# A nanobody against GrpE, one trial at a time

The target is protein GrpE from an unclassified Candidatus Micrarchaeota archaeon, and the sequence shown may be only one domain of it. GrpE proteins are known as nucleotide exchange factors for the chaperone DnaK.

Target sequence: MKREEGEEGKKREKNERERQRIKRKKNGSELALNRGGLEDMDKGKETAQEAKKAEASEKPQEEKFAELTEKYLRLAAEFDNYKKRIEKEKGMLVRIGEEKAVSALLPVLDDLEGAREAVKEENARKGIEMLKQKVWGVLQKEGLVKVRSEGKFDENLHEAVMSEKGEEEGKITKVILEGYAFRGKVIRHAKVCVSKKEGGN

The binder is a nanobody (VHH) of 118 residues, numbered sequentially along the chain rather than by an antibody scheme.

Starting binder sequence: QVQLVESGGGLVQPGGSLRLSCAASGFTFSKYMMNWYRQVPGQGLEWVTSIIKDVDPYYADSVKGRFTVSRDNPKSTVSLQMNSLKPEDTGVYYCMANNSKNYGDDHWGQGTQVTVSS

This is the structural model for those sequences.
């Protein structure tokens, strides 16, 4: 509560505020005055001294408490904002780590295809194919997809590593190495061959 | 100066629909991949869907068939149509933009609240 009237003050300032409080708090002071006759004057002096001590103690203490309360509320609000920011940043960092881990697995996917092609024994090849499909299925379920491997070259998805003659400029003609995106980020550009309109080597 | 502003969140009953929109400014929109993520109460940040240009949207398993992402490059907006909403879809939905050439330059919006409850 920020009703600070009459809570501050030196004796001179208190006298000025006492006159103002009398104008503003007529009922309370008048009721206490009426009830408190002569007995209240003697207890009034002790009560005035105790009220003065309590008032002086309460005013510095109340001002410190109000100041501490305001600082606490500001700190609590700042801490809540910091917690929200940290939770968001933690999610972003976890995402970056997951991207790097999946990126590190892409050569394993490439090697599984190579191994499948190299193995001639039917049971072993079938086993490698099943492993490849399982690994792909797990990663695809987590958000791994192949980037587009046809149509126009797009520098955000592809890296042109060769070119050849063609009717259109910048069309993908062959995929040399598959590209991948993970949860909306391209973690490896596809390495592609693109056509060149002028055609000469 | 990059800014992403999500809108369209609100309260909806299970089975209802909402359409979220994300308005982008401060970068060349057509060069960025656009994404929706959500912060679900008690869980971390969850990927929802991505659209790499206009061609190949893809989705988390939990939303496949119910959510559709689209983008409008001339208006620099990406939208998320959410149908057949479930209480599990409750969360703060964030729009995110990134450019594949720069791993550290993800741009995030402030989020819009979606609440699905009876």

The site on the target combines a helical face carrying K88, M92 and R95, strands carrying V145, K185 and V186, and loops that include D154 to L157 and the R183–G184 turn. The nanobody's framework lies against the helix, while its CDR loops address the strands and loops.

All structures and outcomes here come from computation, not from an assay. Each trial makes replacements in the template, meaning the best design so far, and is compared with it.

## CDR3 and CDR2 around the target's turn

Trial 1 makes S100→V/D106→W in CDR3. The binder's S100 hydrogen-bonds to the backbone of the target's N156 and rests on V186, while its D106 forms salt bridges with R95 and K185. According to the prediction, this variant binds far worse than the template, which stays. No reliable pose emerges, so new contacts cannot be described. Losing an acid between two positive side chains is a plausible cause, but the two replacements are not separated here.

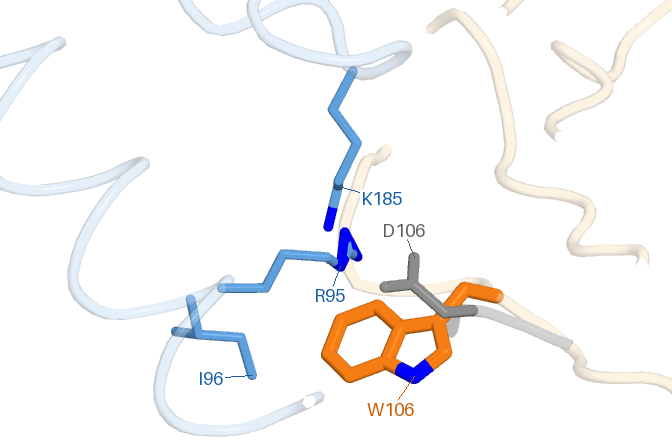
D106→W near the target's R95, I96 and K185, with the variant laid onto the earlier pose; the old side chain is gray, the new one orange and target residues blue. Each close-up shows one of several predicted models, with close polar atoms joined by dashes; some don't hold up in repeat predictions, and the text doesn't count them.

Trial 2 makes D56→K/Y58→W in CDR2. The binder's D56 only grazes the target's R148, whereas Y58 lies against V145 and R183 and hydrogen-bonds to the backbone of R183 and G184. Taken together, the replacements appear to disfavor binding strongly, and the template is unchanged. The binder's placement becomes uncertain. Tryptophan is bulkier than tyrosine and lacks its hydroxyl, and lysine brings a positive charge near R148, so either could be responsible.

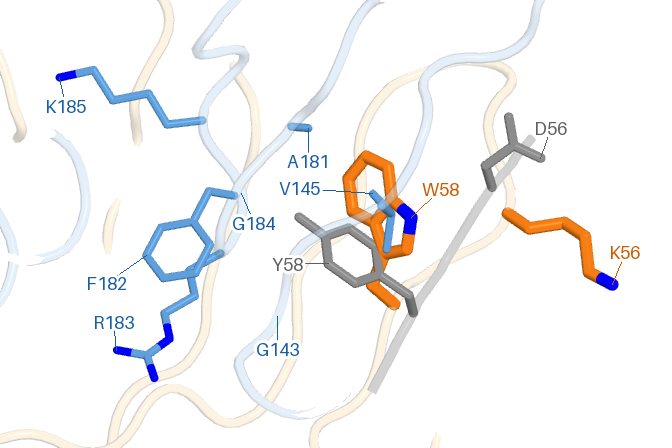
D56→K/Y58→W, shown with target residues including V145, R183 and G184.

Trial 3 makes N98→A/Y103→Q in CDR3. The binder's N98 hydrogen-bonds to the target's G184 backbone and leans on K185, which Y103 only brushes. Per the model, the pair probably enhances recognition of the target, and this variant becomes the template. A98 keeps the K185 contact without the hydrogen bond, and Q103 remains peripheral. Elsewhere, the binder's N35 settles against G184 and its Y37 loses a bond to the R183 backbone. Smaller side chains may let the binder sit more closely, though neither replacement can take the credit alone.

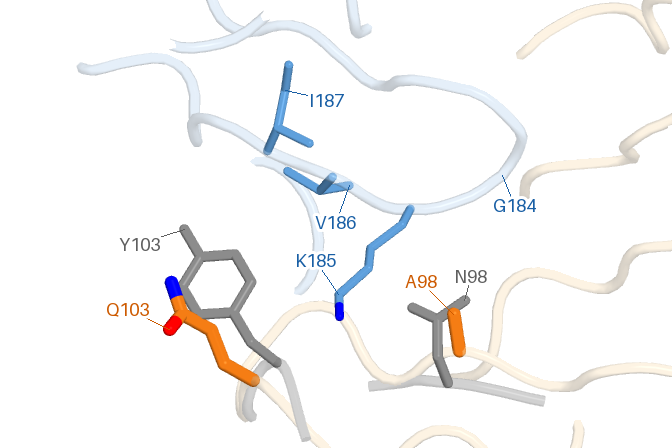
N98→A/Y103→Q beside the target's G184, K185, V186 and I187.

Trial 4 makes D106→G, at the binder residue that bridges the target's R95 and K185. The replacement appears to impair binding severely and is dropped. The complex can no longer be modelled with confidence. This single change suggests that the acidic side chain is an anchor, although glycine may also loosen the loop.

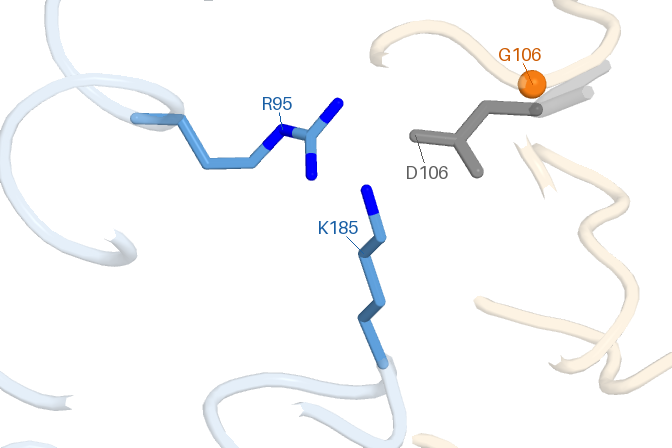
D106→G with the target's R95 and K185.

## CDR1, CDR2 and the base of CDR3

Trial 5 makes K31→N in CDR1, where the lysine lightly touches the target's E155 and N156. The variant is predicted to bind better than the template and takes its place. N31 still only skims N156, while the binder's D106 gains packing against K185. The local contacts do not readily explain the improvement.

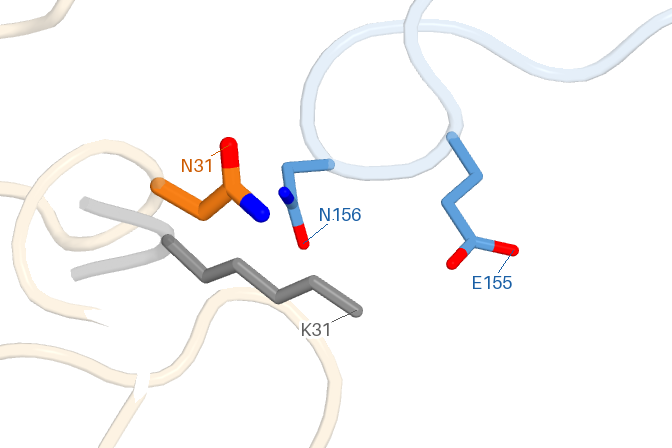
K31→N near the target's E155 and N156.

Trial 6 makes Y58→D. In this template, the binder's tyrosine covers the target's G143, V145 and R183 and bonds to the backbone of R183 and G184. Taken on its own, the replacement appears to disfavor binding greatly, so Y58 stays. No dependable pose is found. Aspartate is probably too short to reach the same backbone groups, and it puts a charge where a ring covered nonpolar surface.

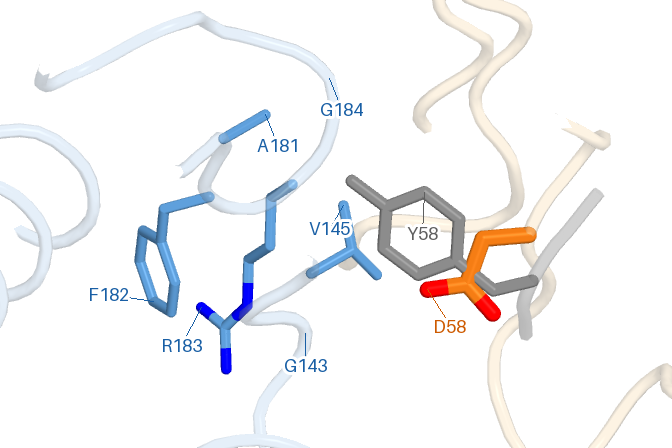
Y58→D with target residues including G143, V145, R183 and G184.

Trial 7 makes S50→F/I52→Q in CDR2. The binder's S50 hydrogen-bonds to the target's G184 backbone, and I52 sits at the fringe of L157, A181 and G184. Per the model, the pair probably impairs recognition, and it is not kept. F50 presses on V145 and G184 without the hydrogen bond, and Q52 just reaches L157. The binder's Y58 trades its R183 contacts for Q140, and its D54 loses a salt bridge to R148. The large ring may be pushing CDR2 out of position, although Q52 could contribute.

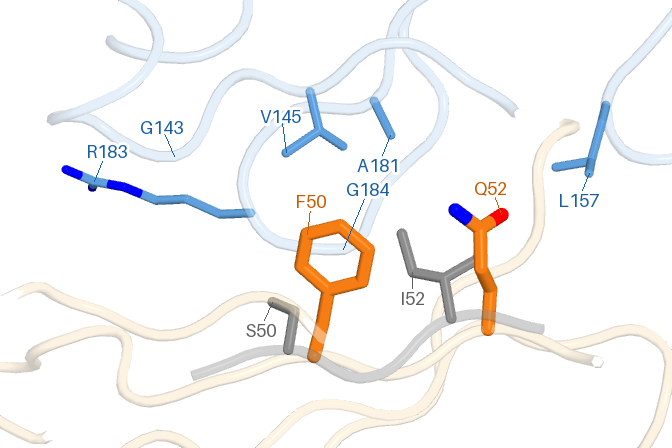
S50→F/I52→Q among target residues including V145, L157, R183 and G184.

Trial 8 makes N31→V/A98→G. The binder's N31 has slight contact with the target's N156, and A98 rests against K185. The combination appears to weaken predicted binding, and the template stands. V31 is as peripheral as before, G98 hardly reaches G184, and the binder's D106 loses its packing on K185. The alanine methyl may help seat CDR3, but valine's share of the loss is unknown.

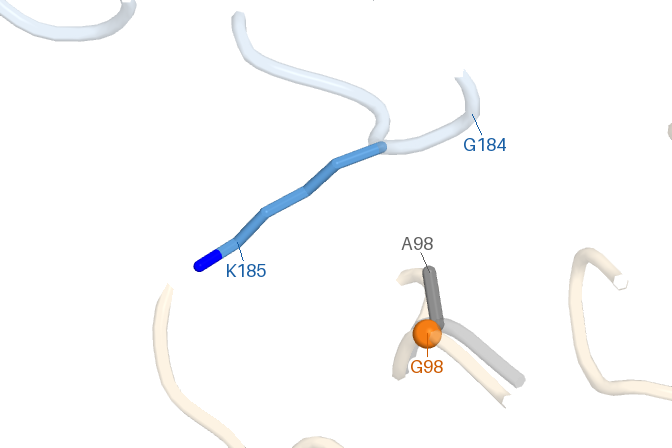
A98→G next to the target's G184 and K185.

Trial 9 makes N31→V/M96→F. The binder's N31 and M96 make only glancing contact with the target's N156 and R95, respectively. According to the prediction, this variant binds worse than the template, which is retained. F96 now lies against R95, while V31 adds nothing, so more contact need not mean a better design. The ring might disturb the arginine that D106 relies on, or the valine shared with the previous trial might be the cause.

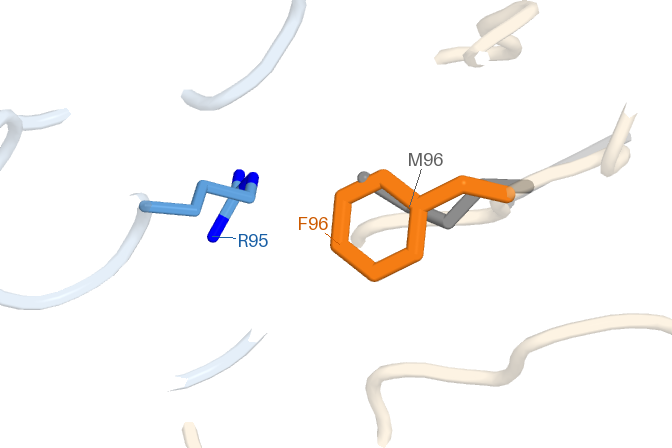
M96→F beside the target's R95.

## CDR3 along the target's loop and strand

Trial 10 makes S100→M/D106→E. The binder's S100 bonds to the target's N156 backbone and contacts N156 and V186, while D106 pairs with R95 and K185. Taken together, the replacements appear to favor binding, and both enter the template. M100 lies against N156 and V186, gives up the serine's bond and forms a backbone hydrogen bond to H189. E106 preserves both salt bridges. The binder's N31 gains a hydrogen bond to N156 and its K101 packs there too, while M33 shifts from V186 to A181 and Y58 loses packing on R183. Methionine may fill the space better, or glutamate's extra reach may ease the charge pairing; the trial cannot tell these apart.

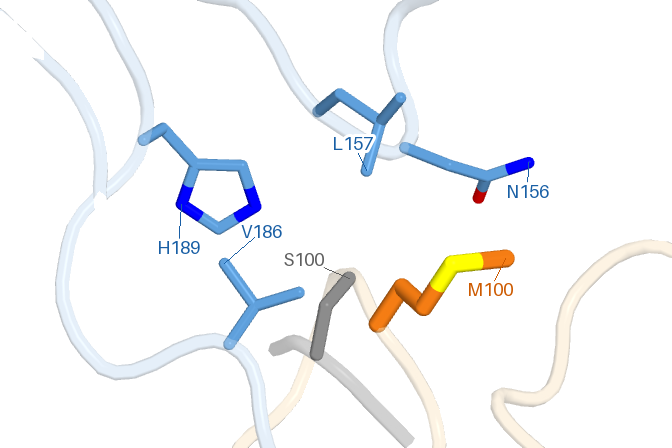
S100→M with the target's N156, L157, V186 and H189.

Trial 11 makes K101→I. The binder's lysine lies along the target's E155 and N156 and forms a salt bridge with E155. Per the model, the replacement probably impairs recognition, so K101 remains. I101 touches E155 but cannot pair with its charge, and the binder's Y58 loses its G143 contact and its bond to the R183 backbone. This acidic loop seems to prefer a positive partner to a nonpolar one.

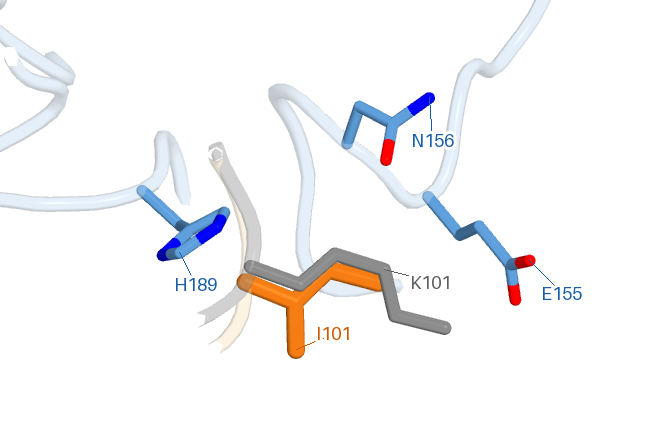
K101→I near the target's E155, N156 and H189.

Trial 12 makes Q103→A. In the current template, the binder's Q103 bonds through its backbone to the target's K185, hydrogen-bonds to the backbone of V186 and I187, and rests on I187. The replacement appears to have essentially no effect on binding, and the template keeps glutamine. A103 retains only the backbone bond to K185. The lost hydrogen bonds may be worth little because water can satisfy the same groups.

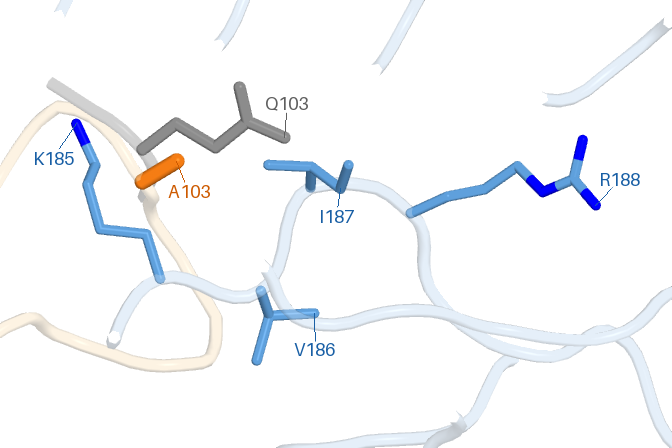
Q103→A along the target's K185, V186, I187 and R188.

Trial 13 makes M100→Q/K101→Y. The binder's M100 contacts the target's N156, V186 and H189, and K101 holds the E155 salt bridge. This variant is predicted to bind far worse than the template and is set aside. Q100 keeps the packing but loses the H189 bond, and Y101 offers E155 a hydrogen bond in place of a charge pair. The binder's Q103 loses its bond to I187, and its E106 comes close to the target's like-charged E99. Losing the lysine probably contributes, as in trial 11, and a more polar residue at 100 may add to the cost.

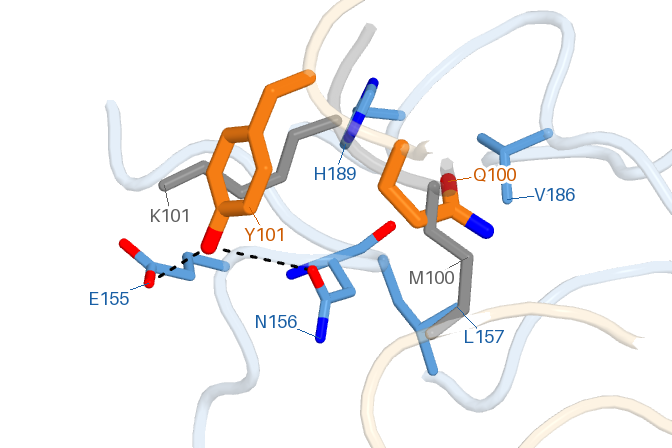
M100→Q/K101→Y with target residues including E155, N156, V186 and H189.

## Position 58 and the first two CDRs

Trial 14 makes I52→L/Y58→D. The binder's I52 grazes the target's V145, L157 and A181, while Y58 covers G143 and V145 and bonds to the backbone of R183 and G184. The pair appears to disfavor binding strongly, leaving the template in place. L52 packs against L157, but D58 keeps only the V145 contact. Given trial 6, losing the tyrosine is the likelier cause.

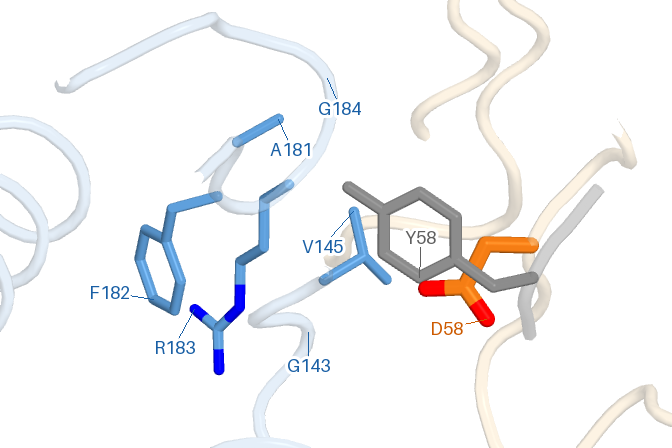
Y58→D facing target residues including G143, V145, R183 and G184.

Trial 15 makes N31→Y/Y58→V. The binder's N31 packs against and hydrogen-bonds to the target's N156, and Y58 spans G143, V145 and the R183–G184 backbone. Per the model, the pair probably impairs recognition severely, and it is not adopted. Y31 scarcely meets N156, and V58 touches only V145. Hydrogen bonds vanish at both positions, so the blame cannot be divided, but the result fits a need for tyrosine's reach and hydroxyl at 58.

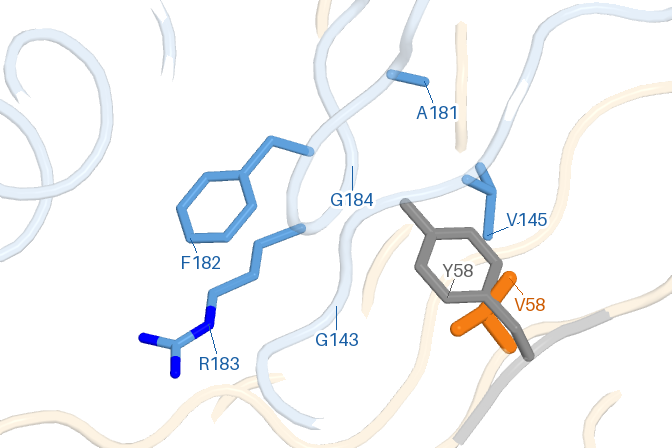
Y58→V with target residues including V145, R183 and G184.

## The complete interface

The best design is the template from trial 10, carrying K31→N/N98→A/S100→M/Y103→Q/D106→E. It is predicted to bind far better than the starting nanobody, with a confidently modelled interface.

Final binder sequence: QVQLVESGGGLVQPGGSLRLSCAASGFTFSNYMMNWYRQVPGQGLEWVTSIIKDVDPYYADSVKGRFTVSRDNPKSTVSLQMNSLKPEDTGVYYCMAANMKNQGDEHWGQGTQVTVSS

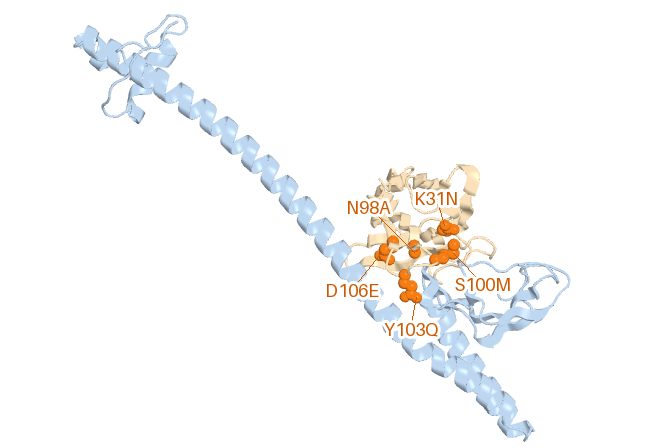
The final complex, with the target pale blue, the binder pale orange and side chains that differ from the start shown as orange spheres.

The predictions favor a binder that matches the target's charges and hydrogen-bonds to its R183–G184 turn. The clearest needs are an acid at binder position 106 for the target's R95 and K185, tyrosine at 58 for V145 and the turn's backbone, and lysine at 101 for E155. Asparagine is preferred at 31, beside N156. With less certainty, because they changed only in pairs, the predictions favor serine at 50, alanine at 98 and methionine at 100. Position 103 accepts either glutamine or alanine.

The binder's Y37, L45, Y94 and W108 pack against the target's helix, W47 against G143 and R183, and K53 pairs with D154, but none of these is tested. The predictions argue against removing the charge at 101 or 106 and against replacing Y58, and they give no support to bulky rings at 50 or 96 simply to add contact.